# Designing a minibinder against alkaline phosphatase

The target is alkaline phosphatase from Hyalella azteca.

Target sequence, possibly a single domain: MPQDAGRSTGIVTTTRVTHASPAGNYAHTAERHWESDNDVEDYNADPDACDDIAEQLVLGNTGSKIKVIMGGGRKKFLPKDAIDPEGETSGRRKDDKNLIDTWINQKNLLGTNSYVWNRDQLFTVDTANTDYLLDVDNGGLETS

Starting binder sequence: MSLKEVLEIIIEILKSSSSKDKVSLIFEELKKVAKNGYFQPSSNLRVRRIDKKEPTFIFTVDN

Here is the predicted structure of the unmutated complex.
Amino acid sequence: MPQDAGRSTGIVTTTRVTHASPAGNYAHTAERHWESDNDVEDYNADPDACDDIAEQLVLGNTGSKIKVIMGGGRKKFLPKDAIDPEGETSGRRKDDKNLIDTWINQKNLLGTNSYVWNRDQLFTVDTANTDYLLDVDNGGLETS
Amino acid sequence: MSLKEVLEIIIEILKSSSSKDKVSLIFEELKKVAKNGYFQPSSNLRVRRIDKKEPTFIFTVDN
Repeated sequence: MPQDAGRSTGIVTTTRVTHASPAGNYAHTAERHWESDNDVEDYNADPDACDDIAEQLVLGNTGSKIKVIMGGGRKKFLPKDAIDPEGETSGRRKDDKNLIDTWINQKNLLGTNSYVWNRDQLFTVDTANTDYLLDVDNGGLETS
Repeated sequence: MSLKEVLEIIIEILKSSSSKDKVSLIFEELKKVAKNGYFQPSSNLRVRRIDKKEPTFIFTVDN
């Protein structure tokens, strides 16, 4: 089916992409701190009953339509056993979901996509033919 | 106009510096060109800072 609206969006932030600042554009949450299922538990809520912000970015109706996402906070998307390519930081997800892989698999069905996390990789992106870009590193630079 | 224009703007900003801190560079350059938190590089592409205090820009492309 053809897409409704005909509008594309992108987000660029110096914080975690799940921070309340960018999240206001795609997430519906009772608590700004619910950035992962682990955070839902840390703030005394049931992660099975409350959708976390990282999950809404990847799987939510609004978040899944965003074409360019740039910022930090990769650990909110990774399971605890994942090895972060930029170091020893482990993922924070308790549900064993890898939301980066989920995003890639989802976008593979829609068009050309790229997941990058550094400057050199970003320079390799084919700007003429890329439909979706996820650029999330392990930062959250000035606000980690 | 397409998403490709957004990516080309980002890439051109990064070419102006060898810093590895790519997102901060992109953000600071966008702050310079978006004087009142708004910049429209083409008829179909709008760039808006959510609020003057917020560390986030939104790109909107009309198809």

All structures and binding outcomes here are computed predictions, not measurements.

## The binder's helices and strands

Problem: Binder Lys15, in helix 1, rests against target Phe123. What happens to binding if we go with Lys15Glu?

Solution: Predicted binding gets much weaker, and the mutant cannot be reliably placed on the target. Reversing the charge may be responsible. The starting design remains the parent sequence, meaning the best design so far.

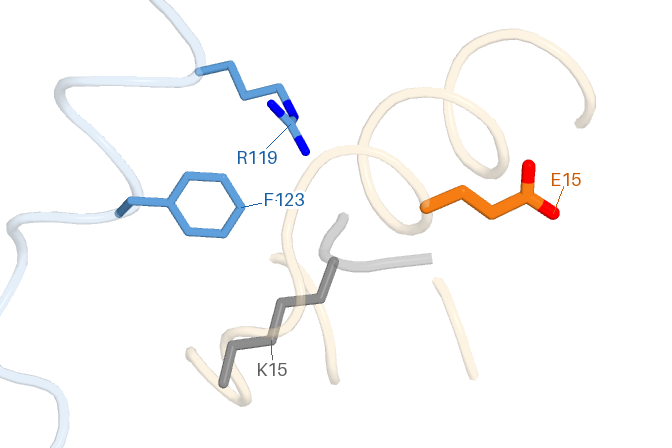
Lys15Glu is overlaid on the parent's pose, with the old side chain gray, the new one orange and target Arg119 and Phe123 blue. Here and below, any dashes link polar atoms that lie close in one sampled model; the text follows the consensus of the predictions, so the two can differ.

Problem: Binder Ser24, in helix 2, grazes target Thr14 and Leu141. True or false: compared with the parent sequence, Ser24Lys changes binding very little.

Solution: False; predicted binding deteriorates sharply, and the edit is dropped. No dependable pose emerges, perhaps because a long, charged side chain fits poorly here.

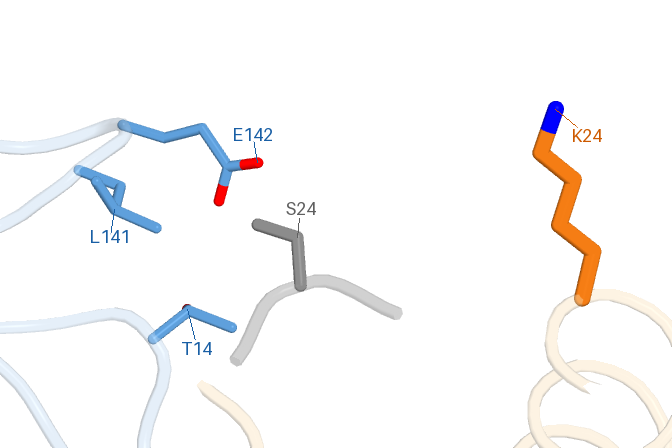
Ser24Lys is overlaid on the parent's pose beside target Thr14, Leu141 and Glu142.

Problem: Binder Ile58, in strand 2, lies against target Ile11 and Asn25, while binder Val33 (helix 2) and Arg48 (strand 1) make no lasting target contact. Would Val33Glu, Arg48Glu and Ile58Val together disrupt binding?

Solution: No, they enhance predicted binding, and all three join the parent sequence. Val58 only brushes target Gly10, Ile11 and Asn25, and neither glutamate engages the target. Binder Leu7 and Val23 gain packing with target Leu133 and Met70, respectively. The helices may sit better, but no single edit can be credited.

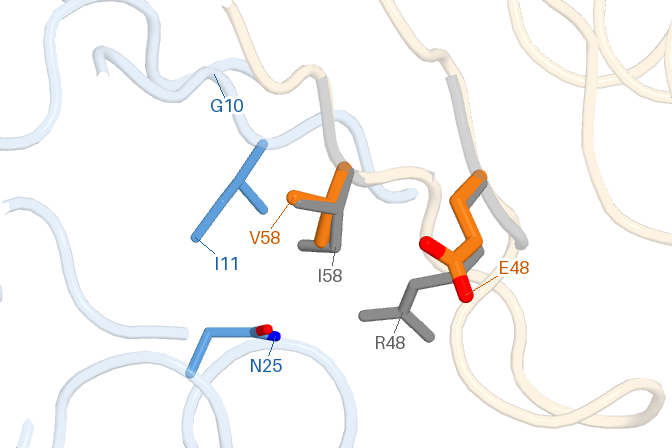
Ile58Val and Arg48Glu appear with target Gly10, Ile11 and Asn25.

Problem: Binder Lys15 still leans on target Phe123. Is the Lys15Tyr mutant predicted to strengthen or weaken binding?

Solution: It is predicted to weaken it greatly and is discarded. Tyrosine also meets Phe123, and binder Leu3 gains target Tyr132. However, binder Leu7 loses target Thr130 and Leu133, and binder Val23 loses target Met70. The rigid ring may unsettle the helices where flexible lysine does not.

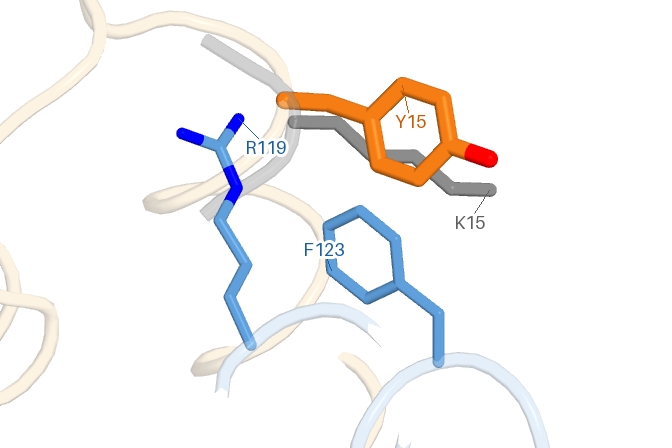
Lys15Tyr appears with target Arg119 and Phe123.

Problem: Binder Leu25, in helix 2, only skims target Arg119. What's the binding outcome of Leu25Gln?

Solution: A predicted improvement, which is carried forward. Gln25 hydrogen-bonds to Arg119, and its polar amide probably suits arginine better than a hydrocarbon does. The gain comes even though binder Leu14 and Ser17 lose backbone hydrogen bonds to that arginine and binder Lys15 loosens from target Phe123.

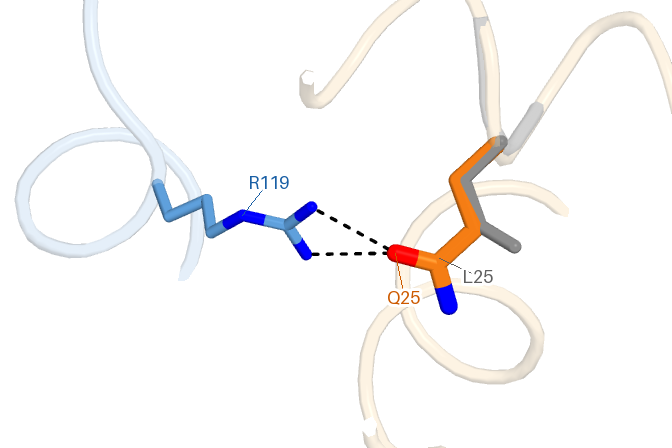
Leu25Gln appears with target Arg119.

## The loops and helix 1

Problem: Binder Glu54, in the loop before strand 2, hydrogen-bonds to target Ser21. What happens to binding with Glu54Ile?

Solution: Predicted binding gets much weaker, so Glu54 stays. Isoleucine nestles against target Thr15, His19, Ser21 and Thr143, while binder Pro55 loses its packing with target Thr15. In this pose, the added nonpolar contact apparently cannot replace the hydrogen bond.

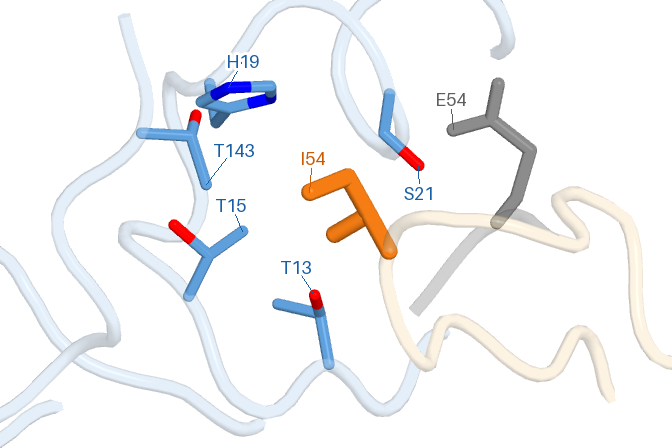
Glu54Ile appears with target Thr13, Thr15, His19, Ser21 and Thr143.

Problem: Binder Lys15 now just grazes target Phe123, and binder Glu12 (helix 1) and Ser18 (the following loop) have no steady target partner. True or false: combining Glu12Asp, Lys15Glu and Ser18Lys changes binding very little.

Solution: False; predicted binding deteriorates, and the parent sequence stands. Glu15 presses on target Phe123, Lys18 brushes target Arg119, and Asp12 stays free. Binder Leu14 gains a backbone hydrogen bond to Arg119 as binder Lys20 loses one. Charge reversal at position 15 is a plausible cause, though not isolated here.

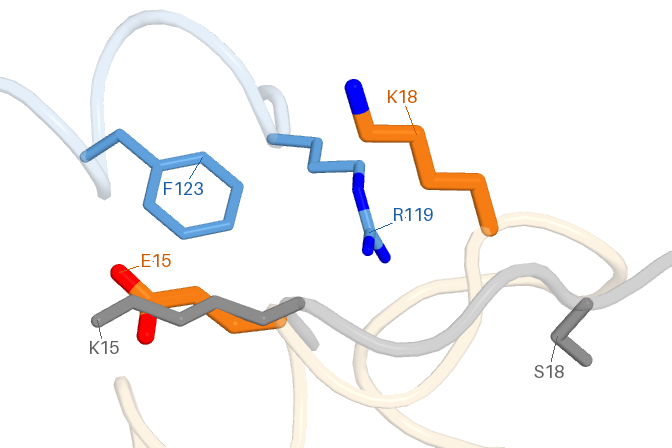
Lys15Glu and Ser18Lys appear with target Arg119 and Phe123.

Problem: In helix 1, binder Glu8 and Lys15 lightly touch target Thr127 and Phe123, respectively, while binder Lys52, in a loop, makes no stable contact. Would Glu8Lys, Lys15Glu and Lys52Val disrupt binding?

Solution: Yes, predicted binding is weakened, and none is kept. Glu15 lies against target Phe123, while Lys8 and Val52 find no partner. Binder Ile11, Leu14 and Val61 actually gain contacts, so the contacts do not readily explain the decline.

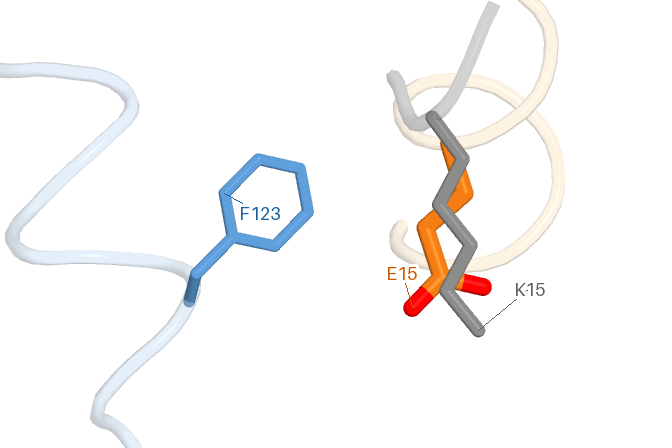
Lys15Glu appears with target Phe123.

Problem: Binder Pro41, in the loop after helix 2, has no lasting target contact. Is the Pro41Gly mutant predicted to strengthen or weaken binding?

Solution: It is predicted to strengthen it and becomes the parent sequence. Gly41 makes no steady contact either, but the pose shifts. Binder Leu3 trades target Val68 for Ser8, and binder Leu7 trades target Thr130 for Val68. Binder Ile11 gains target Leu122, while binder Lys4 leaves target Thr127. Glycine's flexibility may let the helices and strands settle better.

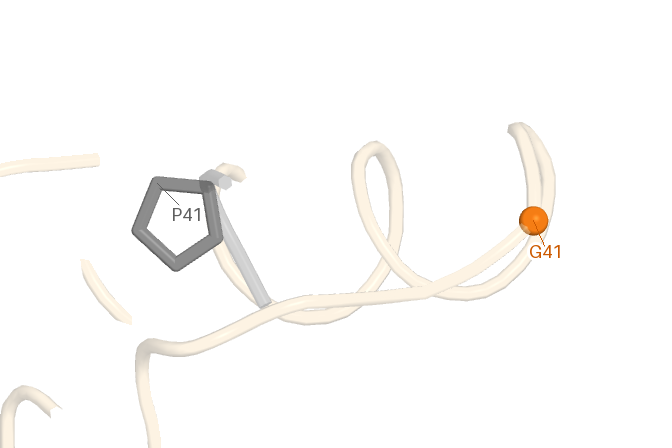
Pro41Gly is shown with the previous binder overlaid on the new pose.

Problem: Binder Ser18, between the helices, has no regular target partner. What's the binding outcome of Ser18Lys alone?

Solution: No meaningful shift is predicted, and serine stays. Lysine also forms no lasting contact, which probably explains the tolerance.

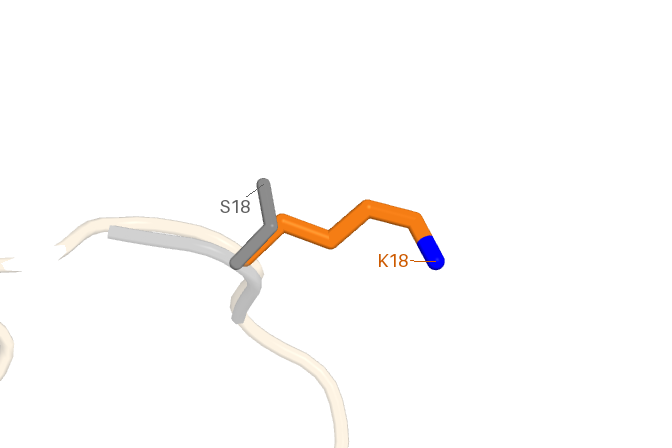
Ser18Lys is shown with no target residue close enough to draw.

Problem: Binder Glu8 now hydrogen-bonds to target Thr127, and binder Glu54 merely skims target Thr13, Thr14 and Thr15. Binder Asp62, in strand 2, forms a salt bridge with target Arg7. What happens to binding if we go with Glu8Gln, Glu54His and Asp62Asn?

Solution: Predicted binding is roughly unchanged, so the parent sequence stands. Gln8 grazes target Thr127, His54 rests on target Thr15, and Asn62 hydrogen-bonds to target Arg7. A new salt bridge between binder Lys4 and target Asp131 may help offset the lost one.

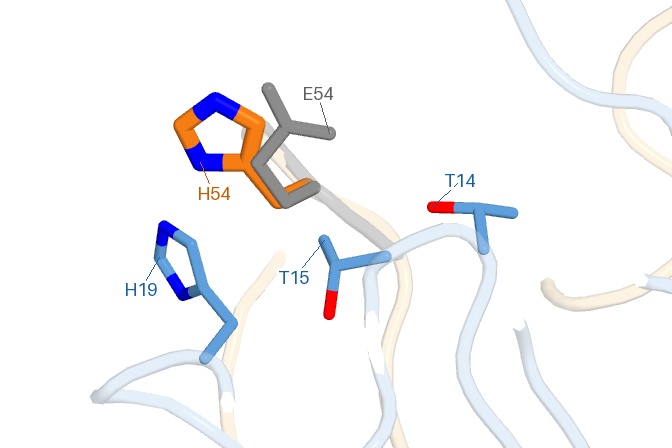
Glu54His appears with target Thr14, Thr15 and His19.

## The strand pairing and neighbouring helices

Problem: Binder Ile50, in strand 1, touches target Ser21. Binder Pro55 (loop) and Phe57 (strand 2) meet target Thr14 and Val12, respectively, through packing and backbone hydrogen bonds. True or false: combining Ile50Gln, Pro55Phe and Phe57Ile changes binding very little.

Solution: False; predicted binding deteriorates badly, and the mutant is rejected. Gln50 still touches target Ser21, but binder Asp51 loses its hold there. Phe55 and Ile57 keep the backbone bonds without the packing, suggesting that backbone pairing alone is insufficient.

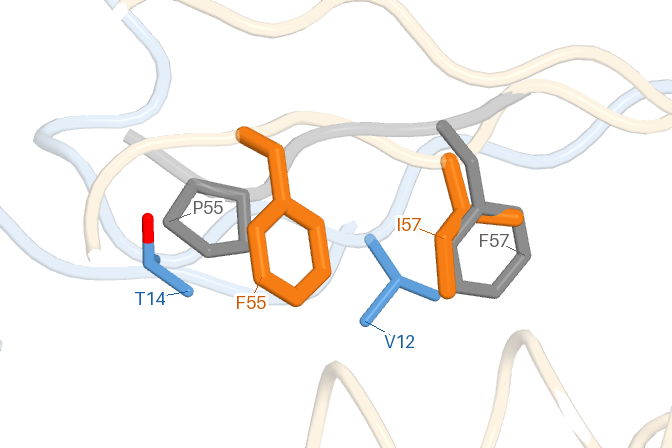
Pro55Phe and Phe57Ile appear with target Val12 and Thr14.

Problem: Binder Leu7 (helix 1) sits against target Val68 and Thr127, and binder Val23 (helix 2) against target Val12, Thr14 and Glu142. Binder Thr56 (strand 2) hydrogen-bonds to target Thr13 and touches target Pro22. Would Leu7Tyr, Val23Phe and Thr56Gln disrupt binding?

Solution: Yes, predicted binding is severely disrupted, and the edits are dropped. No credible pose remains. All three side chains grow, so crowding is plausible, though the blame cannot be divided.

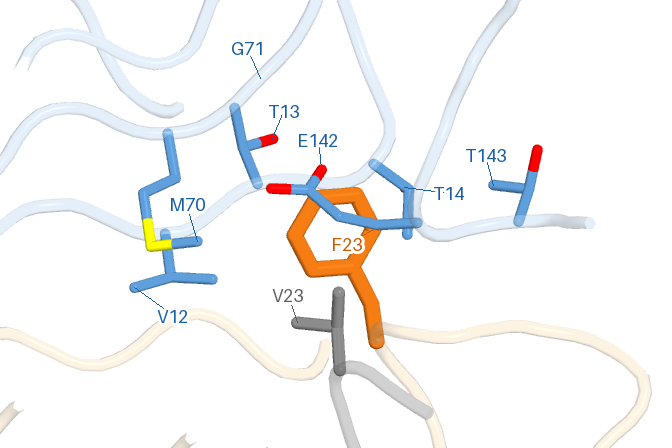
Val23Phe is overlaid on the parent's pose near target residues including Val12, Thr14, Met70 and Glu142.

Problem: In the current parent sequence, binder Glu54 only brushes target Thr13, Thr14 and Thr15. Is Glu54Ile predicted to strengthen or weaken binding here?

Solution: Neither; predicted binding stays about the same, and glutamate is retained. Ile54 leans on target Thr15. Glu54 no longer hydrogen-bonds to target Ser21, which may be why this edit has stopped being costly.

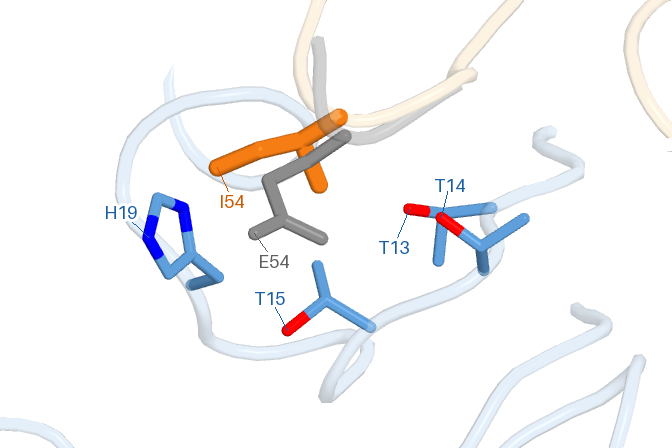
Glu54Ile appears with target Thr13, Thr14, Thr15 and His19.

Problem: Binder Glu8 and Thr56 hydrogen-bond to target Thr127 and Thr13, respectively. Binder Phe59, in strand 2, covers target Thr9, Gly10 and Val68 and pairs with that glycine's backbone. What's the binding outcome of Glu8Gln, Thr56Val and Phe59Trp?

Solution: A large predicted reduction, so none is adopted. Gln8 and Trp59 preserve the old contacts, whereas Val56 touches target Thr13 and Pro22 without the hydrogen bond. Binder Ile50 and Val58 lose packing with target Ser21 and Asn25, respectively. The missing hydroxyl, the larger ring or both may be responsible.

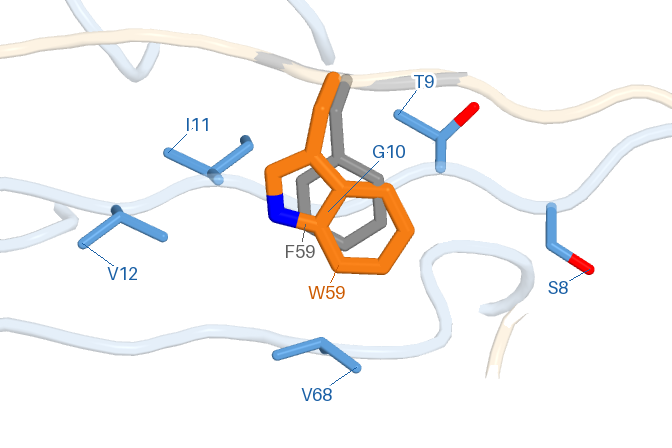
Phe59Trp appears with target Ser8 through Val12 and Val68.

Problem: Binder Leu14, in helix 1, touches target Phe123 and hydrogen-bonds through its backbone to target Arg119. In strand 2, binder Phe59 covers target Thr9, Gly10 and Val68, and binder Val61 pairs backbones with target Ser8. What happens to binding with Leu14Trp, Phe59Ser and Val61Gln?

Solution: Predicted binding gets far weaker, and the parent sequence stands. The mutant has no reliable placement. Losing the phenyl ring may contribute, but so may either other edit.

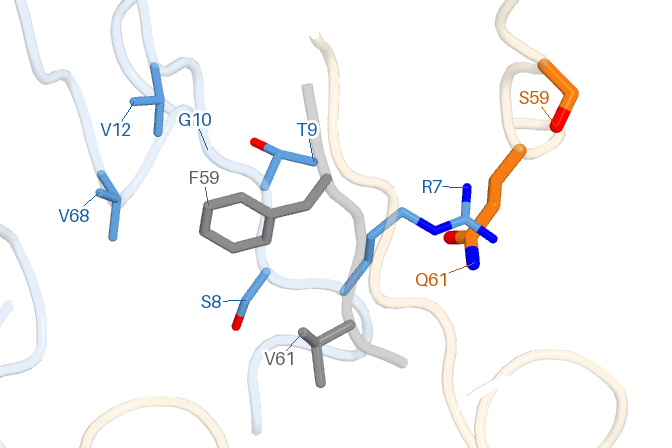
Phe59Ser and Val61Gln are overlaid on the parent's pose beside target Arg7 through Gly10, Val12 and Val68.

Problem: Binder Phe59 lies across target Thr9, Gly10 and Val68. True or false: compared with the parent sequence, Phe59Asn alone changes binding very little.

Solution: False; predicted binding deteriorates steeply, and phenylalanine stays. No convincing pose survives this single edit, suggesting that a small polar amide cannot replace the ring's hydrophobic packing.

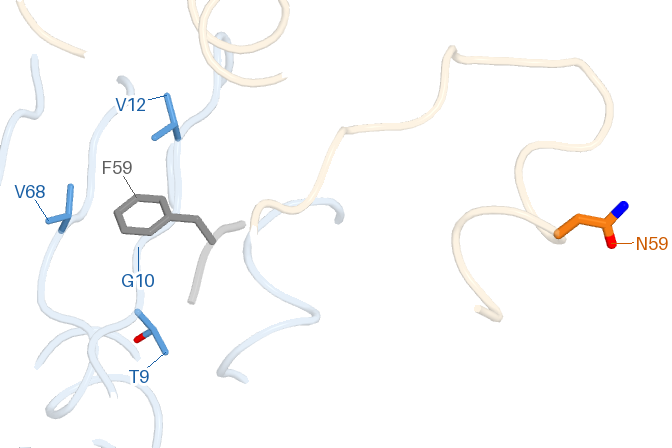
Phe59Asn is overlaid on the parent's pose beside target Thr9, Gly10, Val12 and Val68.

Problem: In this parent sequence, binder Lys15 again rests against target Phe123. Would Lys15Glu disrupt binding here?

Solution: Yes, predicted binding is heavily disrupted, and lysine stays. As in the starting design, the edit leaves no trustworthy pose. Since tyrosine also fares poorly, both lysine's charge and its flexibility may matter.

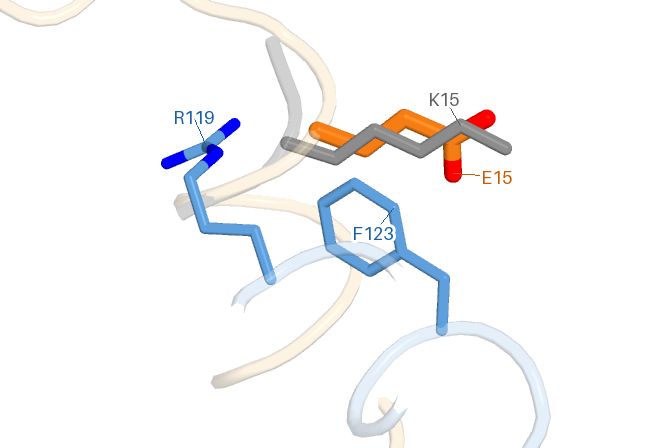
Lys15Glu is overlaid on the parent's pose beside target Arg119 and Phe123.

## The whole interface

The best design carries Leu25Gln, Val33Glu, Pro41Gly, Arg48Glu and Ile58Val. It is predicted to bind far better than the starting design, with a confidently modelled interface.

Final binder sequence: MSLKEVLEIIIEILKSSSSKDKVSQIFEELKKEAKNGYFQGSSNLRVERIDKKEPTFVFTVDN

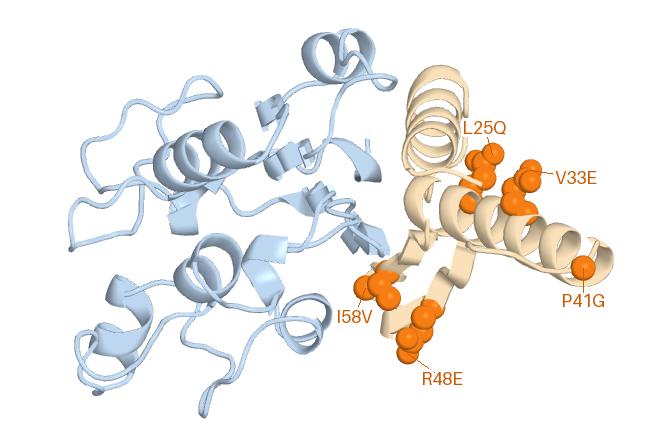
The final complex shows the target in pale blue and the binder in pale orange, with side chains that differ from the start as orange spheres.

The predictions favor a binder whose backbone, from Pro55 to Asn63, pairs with the target's stretch from Gly6 to Thr14. Along it, the clearest preference is for hydrophobic phenylalanine at binder position 59. Combined edits also suggest keeping binder Pro55, Phe57 and the hydroxyl of Thr56.

On the helices, the favored design uses aliphatic side chains: binder Leu7 against target Val68, binder Ile10 against target Met70, binder Ile11 and Leu14 against target Phe123, and binder Val23 against target Val12. The predictions also favor lysine at binder position 15, flexible glycine at 41 and polar glutamine at 25, although that glutamine's bond to target Arg119 does not persist in the final pose.

They disfavor glutamate or tyrosine at binder position 15, lysine at 24, small polar residues at 59, and enlarging 7, 23 and 56 together. Binder position 54 appears to tolerate change only when its glutamate is not hydrogen-bonded to target Ser21.